# Substitutions in a nanobody modelled against AP complex subunit sigma

The target was AP complex subunit sigma from Teleostei: MIKFLLMVNKQGQTRLSKYYEAVDLGKRAALEADVVRGCLARRKEECSFVEYKDYKLVYRQYAALFIVVGVTENENELSIYELVHNFVEVLDKYFSRVSELDIMFNLDKVHIILDEMILNGHIVETNKNRILAPLLALDKMTES

The starting nanobody, numbered sequentially along its chain, was: EVQLVESGGGLVQAGGSLRLSCVASGISISYNFLAWYRQPPGNERDWVATILNDETKYADSVKGRFTVSRDNAKNTLYLQMNSLEPEDTATYYCWDKDAKIWGQGTLVTVSS

The two are predicted to dock like this:
Amino acid sequence: MIKFLLMVNKQGQTRLSKYYEAVDLGKRAALEADVVRGCLARRKEECSFVEYKDYKLVYRQYAALFIVVGVTENENELSIYELVHNFVEVLDKYFSRVSELDIMFNLDKVHIILDEMILNGHIVETNKNRILAPLLALDKMTES
Amino acid sequence: EVQLVESGGGLVQAGGSLRLSCVASGISISYNFLAWYRQPPGNERDWVATILNDETKYADSVKGRFTVSRDNAKNTLYLQMNSLEPEDTATYYCWDKDAKIWGQGTLVTVSS
């Protein structure tokens, strides 16, 4: 089960966070700081799977951003690794090579994409066209 | 202490140009989400331009006329404003989203 997804830059600043379980708001900052330290300090050749408390962490770096997914011990890390790659490919398809600025300026749209891919901590859609269809329909409705 | 200080505002005739500066102290702005906002008299603050890393975005009303840039060595954010119109009259603010601070603003008045 997926518990959270973070997008973090190289400076450790969280650009997006999504929690699929209740985490006390006062504890989120500490959790994110610990996850960032555990993942960003690692060398490029090191394994992208990290243990942290009750979570397994799967992370991937894409340009200036790290995507970090926290999952339960029984989750398949390789499936999560592919989910992260698929998520970036969906973003690239929508933004025509996604940047940190695109994420920051379109957090609502990025959350729409995540909500099509992950429901209640479970992967529910992997097809890029189906993932993007609701967002593209909304774009047509708000086009001036 | 951490602060942003805008300068370069003033009175200019329509069609003229101004360059605004926002000098940061107490923090580095090199990797931060930086923006210019403006508040026309009697109105709300409107977004003008954003810079993050080497990427920029502009409000439609200023595209092609305004340019945002950053000098990391001077820890300074700039807004080059060309082909100014009376509708550009406002107090201009710089904003650092990551540091969660605003500047005090600099007044730009464009006369017809």
């Amino acid at each position: 089960m997926i518990k959270f997804l973070l997008m973090v830059n190289k400076q450790g600043q969280t650009r997006l966070s999504k929690y699929y379980e209740a985490v006390d708001l006062g504890k989120r900052a500490a959790l994110e700081a610990d996850v960032v330290r555990g993942c960003l300090a690692r060398r490029k050749e090191e394994c992208s799977f990290v243990e942290y408390k009750d979570y397994k962490l799967v992370y991937r770096q894409y340009a200036a951003l790290f995507i970090v997914v926290g999952v339960t011990e029984n989750e398949n890390e390789l499936s999560i690794y592919e989910l992260v790659h698929n998520f970036v490919e969906v973003l690239d398809k929508y933004f025509s090579r996604v940047s940190e600025l695109d994420i920051m300026f379109n957090l609502d749209k990025v959350h729409i994409i995540l909500d099509e891919m992950i429901l209640n901590g479970h992967i529910v859609e992997t097809n890029k066209n189906r993932i993007l269809a609701p967002l593209l329909a909304l774009d047509k409705m708000t086009e001036s | 202490e951490v602060q942003l200080v805008e300068s370069g505002g003033g009175l200019v005739q329509a069609g003229g140009s101004l360059r605004l500066s926002c000098v940061a102290s107490g923090i580095s702005i090199s990797y931060n989400f930086l923006a210019w906002y403006r508040q026309p008299p009697g109105n709300e603050r409107d977004w003008v331009a954003t810079i993050l890393n080497d990427e920029t975005k502009y409000a439609d009303s200023v595209k092609g006329r305004f340019t945002v840039s950053r000098d990391n060595a001077k820890n300074t954010l700039y807004l080059q404003m060309n082909s100014l119109e009376p509708e550009d009259t406002a107090t201009y603010y710089c904003w650092d989203k990551d540091a969660k601070i605003w500047g005090q603003g600099t007044l730009v008045t464009v006369s017809s």

Every structure here was computed, and every verdict on binding was a prediction drawn from a modelled interface rather than a measurement.

## K57M

Let us begin in the nanobody's CDR2, where K57M was predicted to be detrimental to binding relative to the parent, meaning the best design so far. The lysine had rested against target L101 and F105 while forming a salt bridge with target D102. Methionine offered a long, greasy chain without the charge. The variant could not be placed reliably on the target, so blaming the missing salt bridge was an inference.

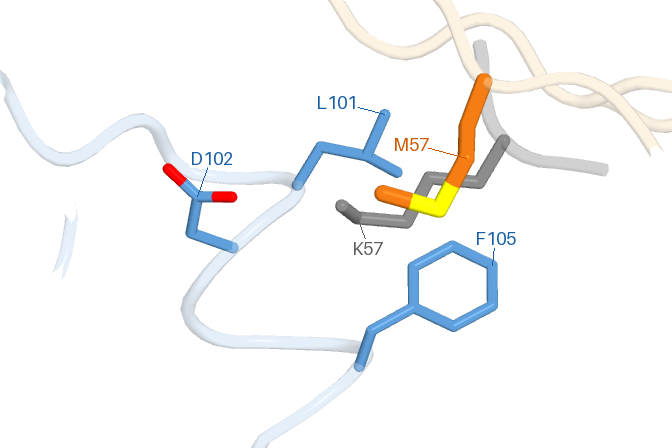
K57M is shown with the old side chain in gray, the new one in orange, and target L101, D102 and F105 in blue. Each close-up shows one of several predicted models, with close polar atoms joined by dashes; a bond that most other predictions lack is treated as absent in the text.

## T50F

With T50F, also in CDR2, predicted target engagement fell far below the parent's. The small threonine had sat against target F105. You might imagine two phenyl rings stacking there, but no trustworthy pose emerged, and the site may simply have lacked room for another ring.

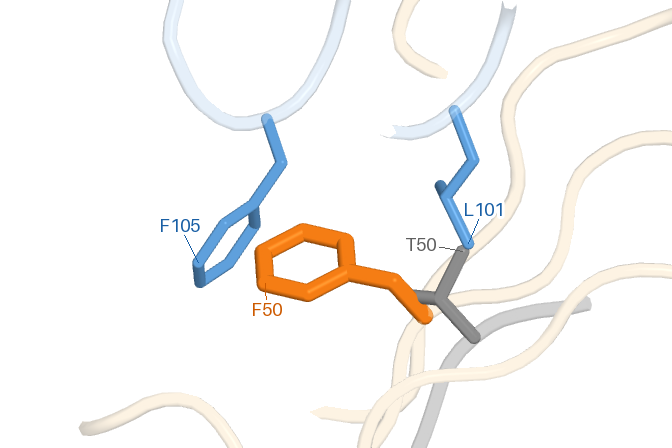
T50F is shown beside target L101 and F105.

## L52R

The CDR2 substitution L52R was classed, by prediction, as strongly affinity-reducing. Leucine had lain against target E100 and L101. Arginine might in principle have paired with that glutamate, but the variant's placement was uncertain. A long, charged side chain was probably a poor replacement for compact hydrophobic packing.

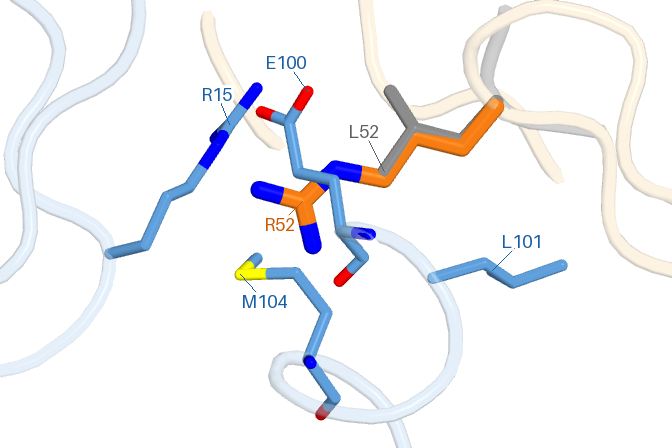
The L52R variant is laid onto the parent's pose, with target R15, E100, L101 and M104.

## K57S

The sequence containing K57S was predicted to bind far more loosely than the parent, and it gave no dependable pose. Serine had neither lysine's charge for target D102 nor its reach toward target L101 and F105. Giving up both could explain why it fared worse than methionine.

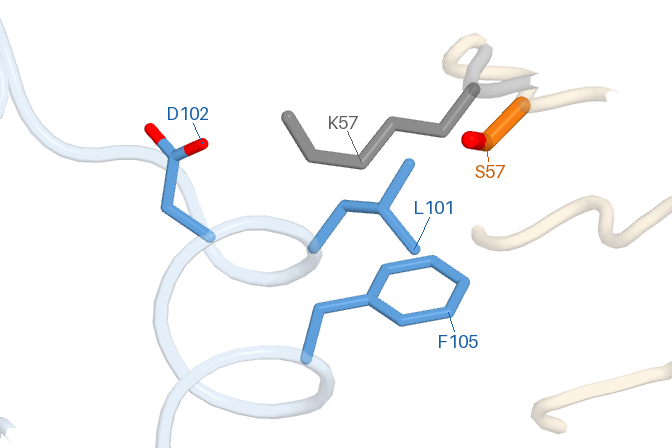
K57S appears with target L101, D102 and F105.

## L52F

Carrying L52F, the nanobody was expected to bind much less readily. Phenylalanine preserved the hydrophobic character that leucine had presented to target E100 and L101, so greasiness alone seemed insufficient. No clear binding arrangement was found, but a broad, rigid ring plausibly fitted badly where a branched chain had been.

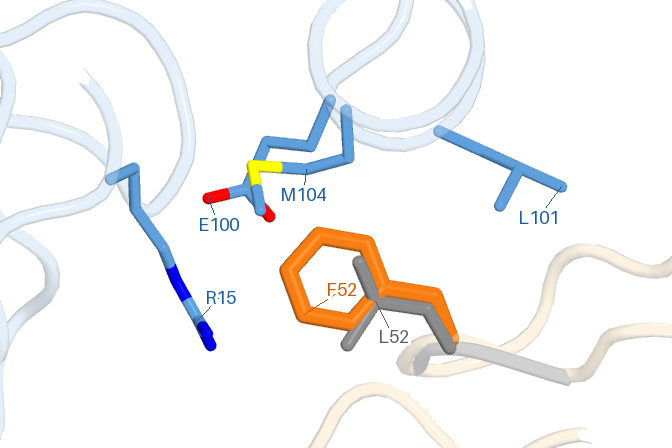
L52F is drawn among target R15, E100, L101 and M104.

## L52D

L52D was predicted to be highly detrimental to binding relative to the parent. Aspartate removed the nonpolar surface that had met target L101, and it would have brought a negative charge near target E100. Either could have hurt, though without a reliable pose neither could be confirmed.

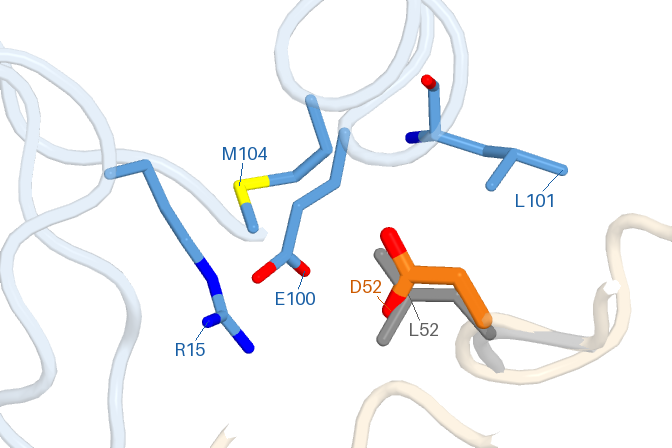
The L52D variant is overlaid on the parent's pose, beside target R15, E100, L101 and M104.

## L52N

Modelled target engagement dropped sharply with L52N, whose position on the target was also unresolved. Asparagine was neutral and close to leucine in size, so charge and bulk could not be the whole story. Taken together, the substitutions here suggested that the surface at target E100 and L101 suited both leucine's shape and its hydrophobicity.

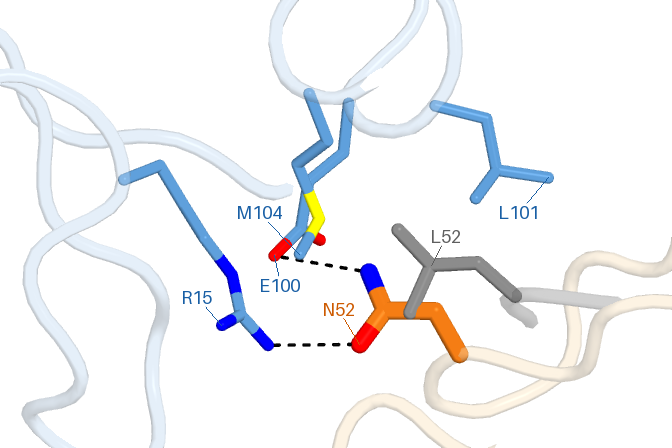
L52N is shown with target R15, E100, L101 and M104.

## E55Q

E55Q, further along CDR2, came out as affinity-neutral in the prediction. Glutamine lay against target S99 and L101 just as glutamate had. The negative charge, which had formed no salt bridge with the target, therefore looked dispensable. With nothing gained, the parent kept E55.

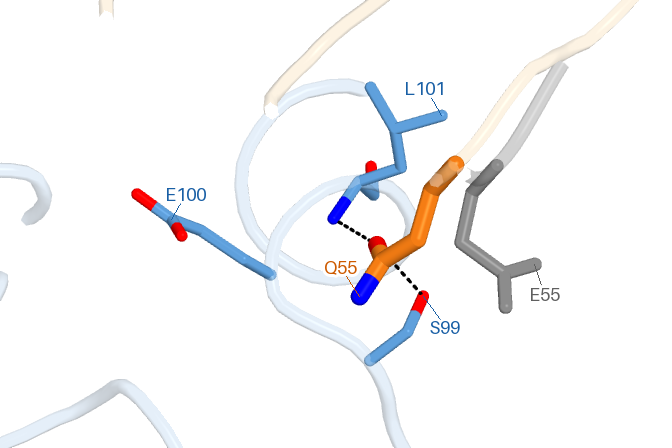
E55Q appears beside target S99, E100 and L101.

## N53F

The variant containing N53F was computed to bind much more loosely. This CDR2 asparagine had made a hydrogen bond to target E100, which a phenyl ring could not reproduce. The complex was too uncertain to tell whether the lost bond or the added bulk mattered more.

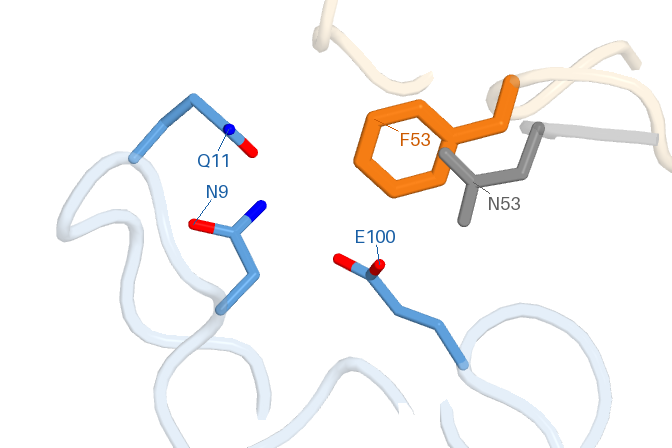
N53F is drawn with target N9, Q11 and E100.

## T56I

With T56I, the nanobody was expected to bind about as before. Threonine at this CDR2 position had only grazed target L101, and isoleucine did the same. The extra hydrophobic surface apparently found little to cover, and the substitution was left behind.

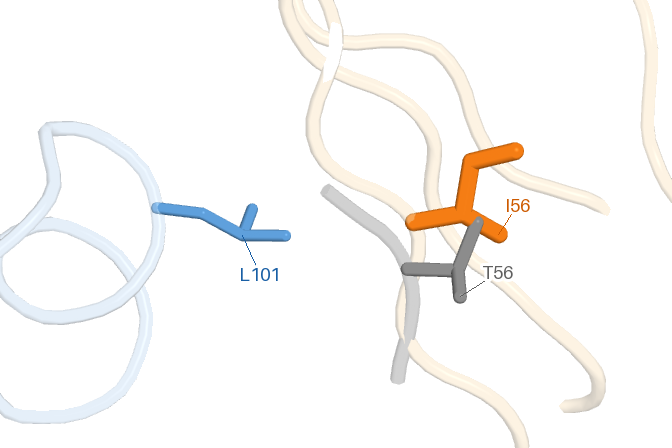
T56I is shown near target L101.

## E55Y

Relative to the parent, E55Y was predicted to be severely detrimental to binding. Glutamate had fitted against target S99 and L101, whereas the tyrosine variant had no convincing pose. Recall that glutamine had removed the same charge harmlessly, which pointed to the ring's size or shape as the likelier problem.

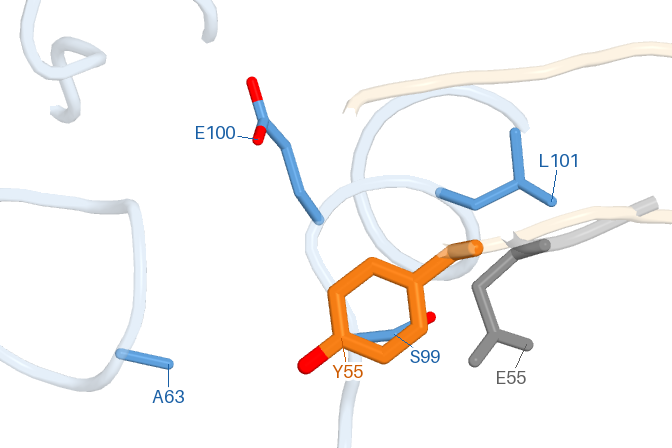
E55Y appears with target A63, S99, E100 and L101.

## K57V

K57V reduced predicted target engagement, and here the model let us see what had gone. Valine still met target L101, but lysine's contact with target F105 and its salt bridge to target D102 had disappeared. Alongside methionine and serine, this supported a need for a long, positively charged side chain.

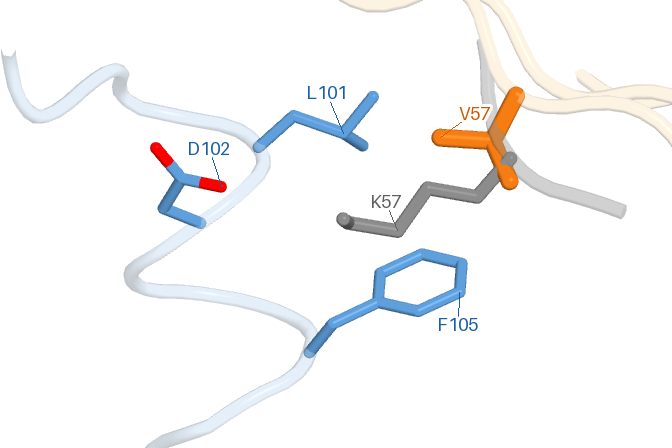
K57V is drawn beside target L101, D102 and F105.

## Y31H

In CDR1, Y31H was classed as affinity-enhancing in the model. Histidine kept tyrosine's packing against target Q11 and added a backbone hydrogen bond with target R15. Elsewhere, binder L52 gained contact with target M104, and binder K97 formed a hydrogen bond to that methionine's backbone. The smaller ring may have let the nanobody settle more closely across the site. This variant became the parent.

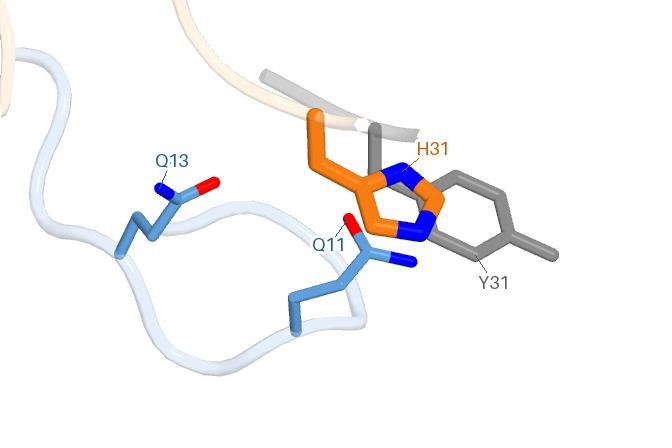
Y31H is shown with target Q11 and Q13.

## F33Y

The sequence adding F33Y, also in CDR1, was predicted to bind more tightly than its H31 parent. Tyrosine covered the same hydrophobic patch as phenylalanine, formed by target L101, M104 and F105. Keeping the ring presumably preserved that fit, but the contacts did not explain the benefit of the hydroxyl. F33Y was carried forward with Y31H.

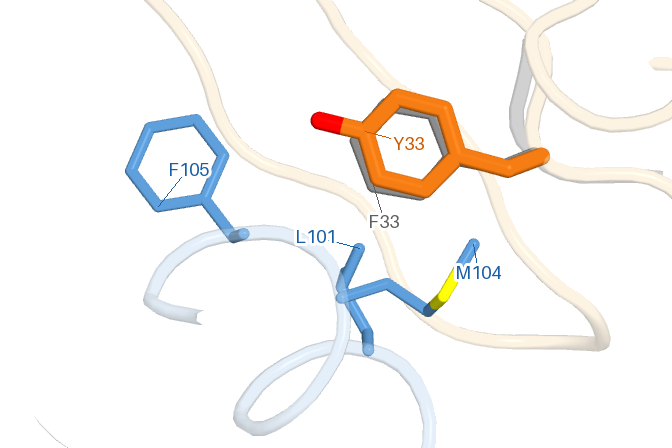
F33Y appears among target L101, M104 and F105.

## D98I

With D98I in CDR3, the nanobody was expected to bind far less readily. Aspartate had formed a salt bridge with R15, on a strand of the target. Isoleucine offered that arginine no charged partner, a likely cause of the decline, although the variant's own contacts could not be established.

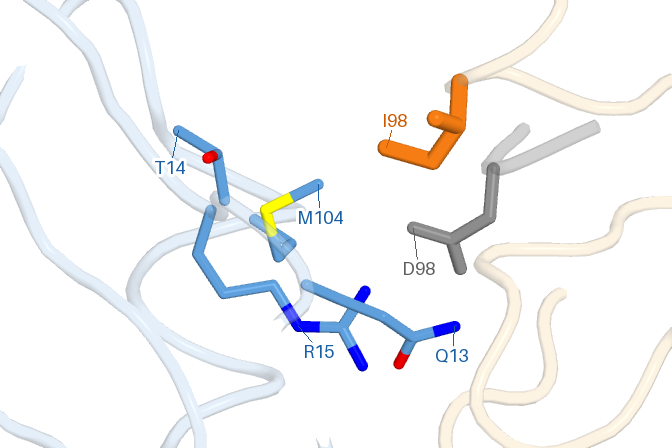
D98I is drawn with target Q13, T14, R15 and M104.

## K57R

K57R was predicted to be neutral for binding relative to the parent. Arginine retained the salt bridge to target D102 and the packing against target L101, while losing touch with target F105. Since every uncharged replacement had fared worse than its parent, positive charge looked like the key property. The parent kept its lysine.

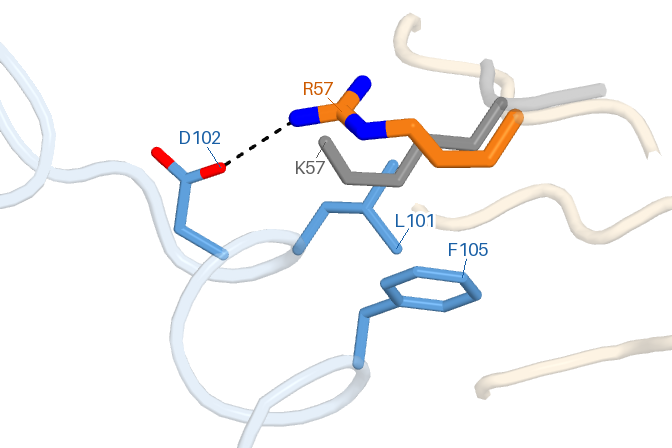
K57R is shown beside target L101, D102 and F105.

## K97R

Predicted target engagement improved with K97R in CDR3. Like lysine, arginine leaned on target M104 and hydrogen-bonded to its backbone, so the contacts alone did not account for the gain. Its flat guanidinium group may have offered better bonding geometry or more packing surface. K97R joined Y31H and F33Y in the parent.

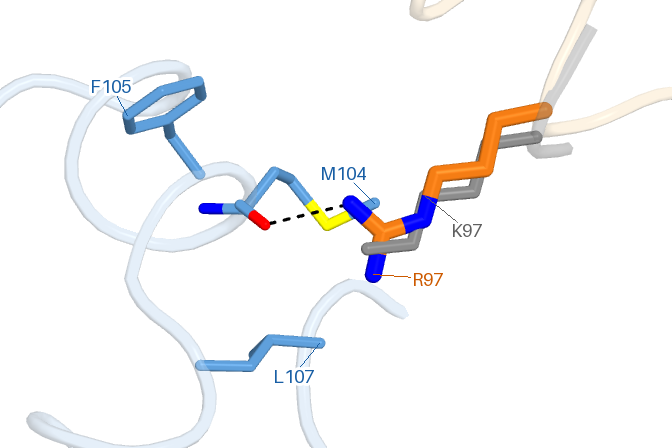
K97R appears with target M104, F105 and L107.

## T56S

T56S was classed as neutral for predicted affinity. Serine, like threonine, merely brushed target L101. Neither a larger nor a smaller side chain had made much difference, suggesting that this position lay at the interface's edge. The parent kept T56.

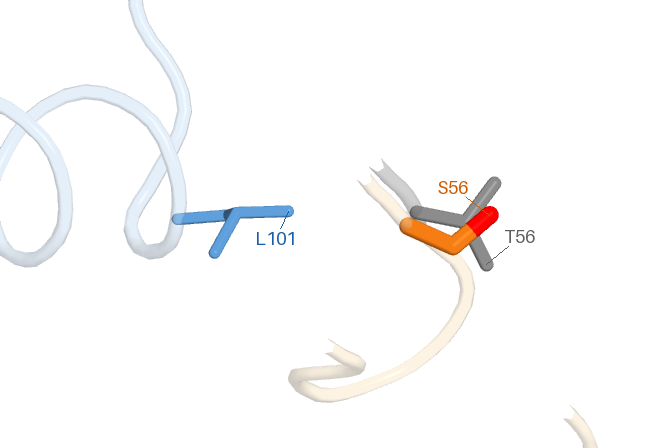
T56S is drawn near target L101.

## Y31H, F33Y and K97R together

The best design overall combined Y31H, F33Y and K97R. It had a confidently modelled interface and was predicted to bind far better than the starting nanobody.

Its sequence was: EVQLVESGGGLVQAGGSLRLSCVASGISISHNYLAWYRQPPGNERDWVATILNDETKYADSVKGRFTVSRDNAKNTLYLQMNSLEPEDTATYYCWDRDAKIWGQGTLVTVSS

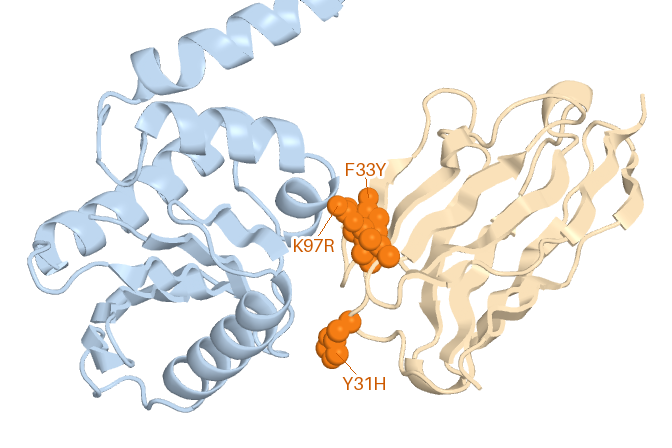
The whole final complex is shown with the target in pale blue, the binder in pale orange, and the side chains from Y31H, F33Y and K97R as orange spheres.

So what did this target want from a binder? The predictions favored closely fitted cover for its helical hydrophobic patch of L101, M104 and F105. In the final model, binder Y33 and L52 covered target L101 and M104, while binder K57 and the framework residue W47 met target F105, which binder Y33 and T50 no longer clearly contacted. Tyrosine was preferred to phenylalanine at binder position 33, and leucine beat everything tried at 52.

Around that patch, the predictions favored matched polar partners: a long, positive side chain at binder position 57 for target D102, an acid at 98 for target R15, and a hydrogen-bonding amide at 53 for target E100. They also preferred histidine at binder position 31, beside target Q11 and R15, and arginine at 97, against target M104. Binder N32 hydrogen-bonded to target Q13 but, like W47, was never varied.

The predictions tolerated glutamine at binder position 55 and modest changes at 56. They argued against aromatic rings at 50, 52, 53 or 55, against polar or charged replacements for binder L52, and against giving up either salt bridge.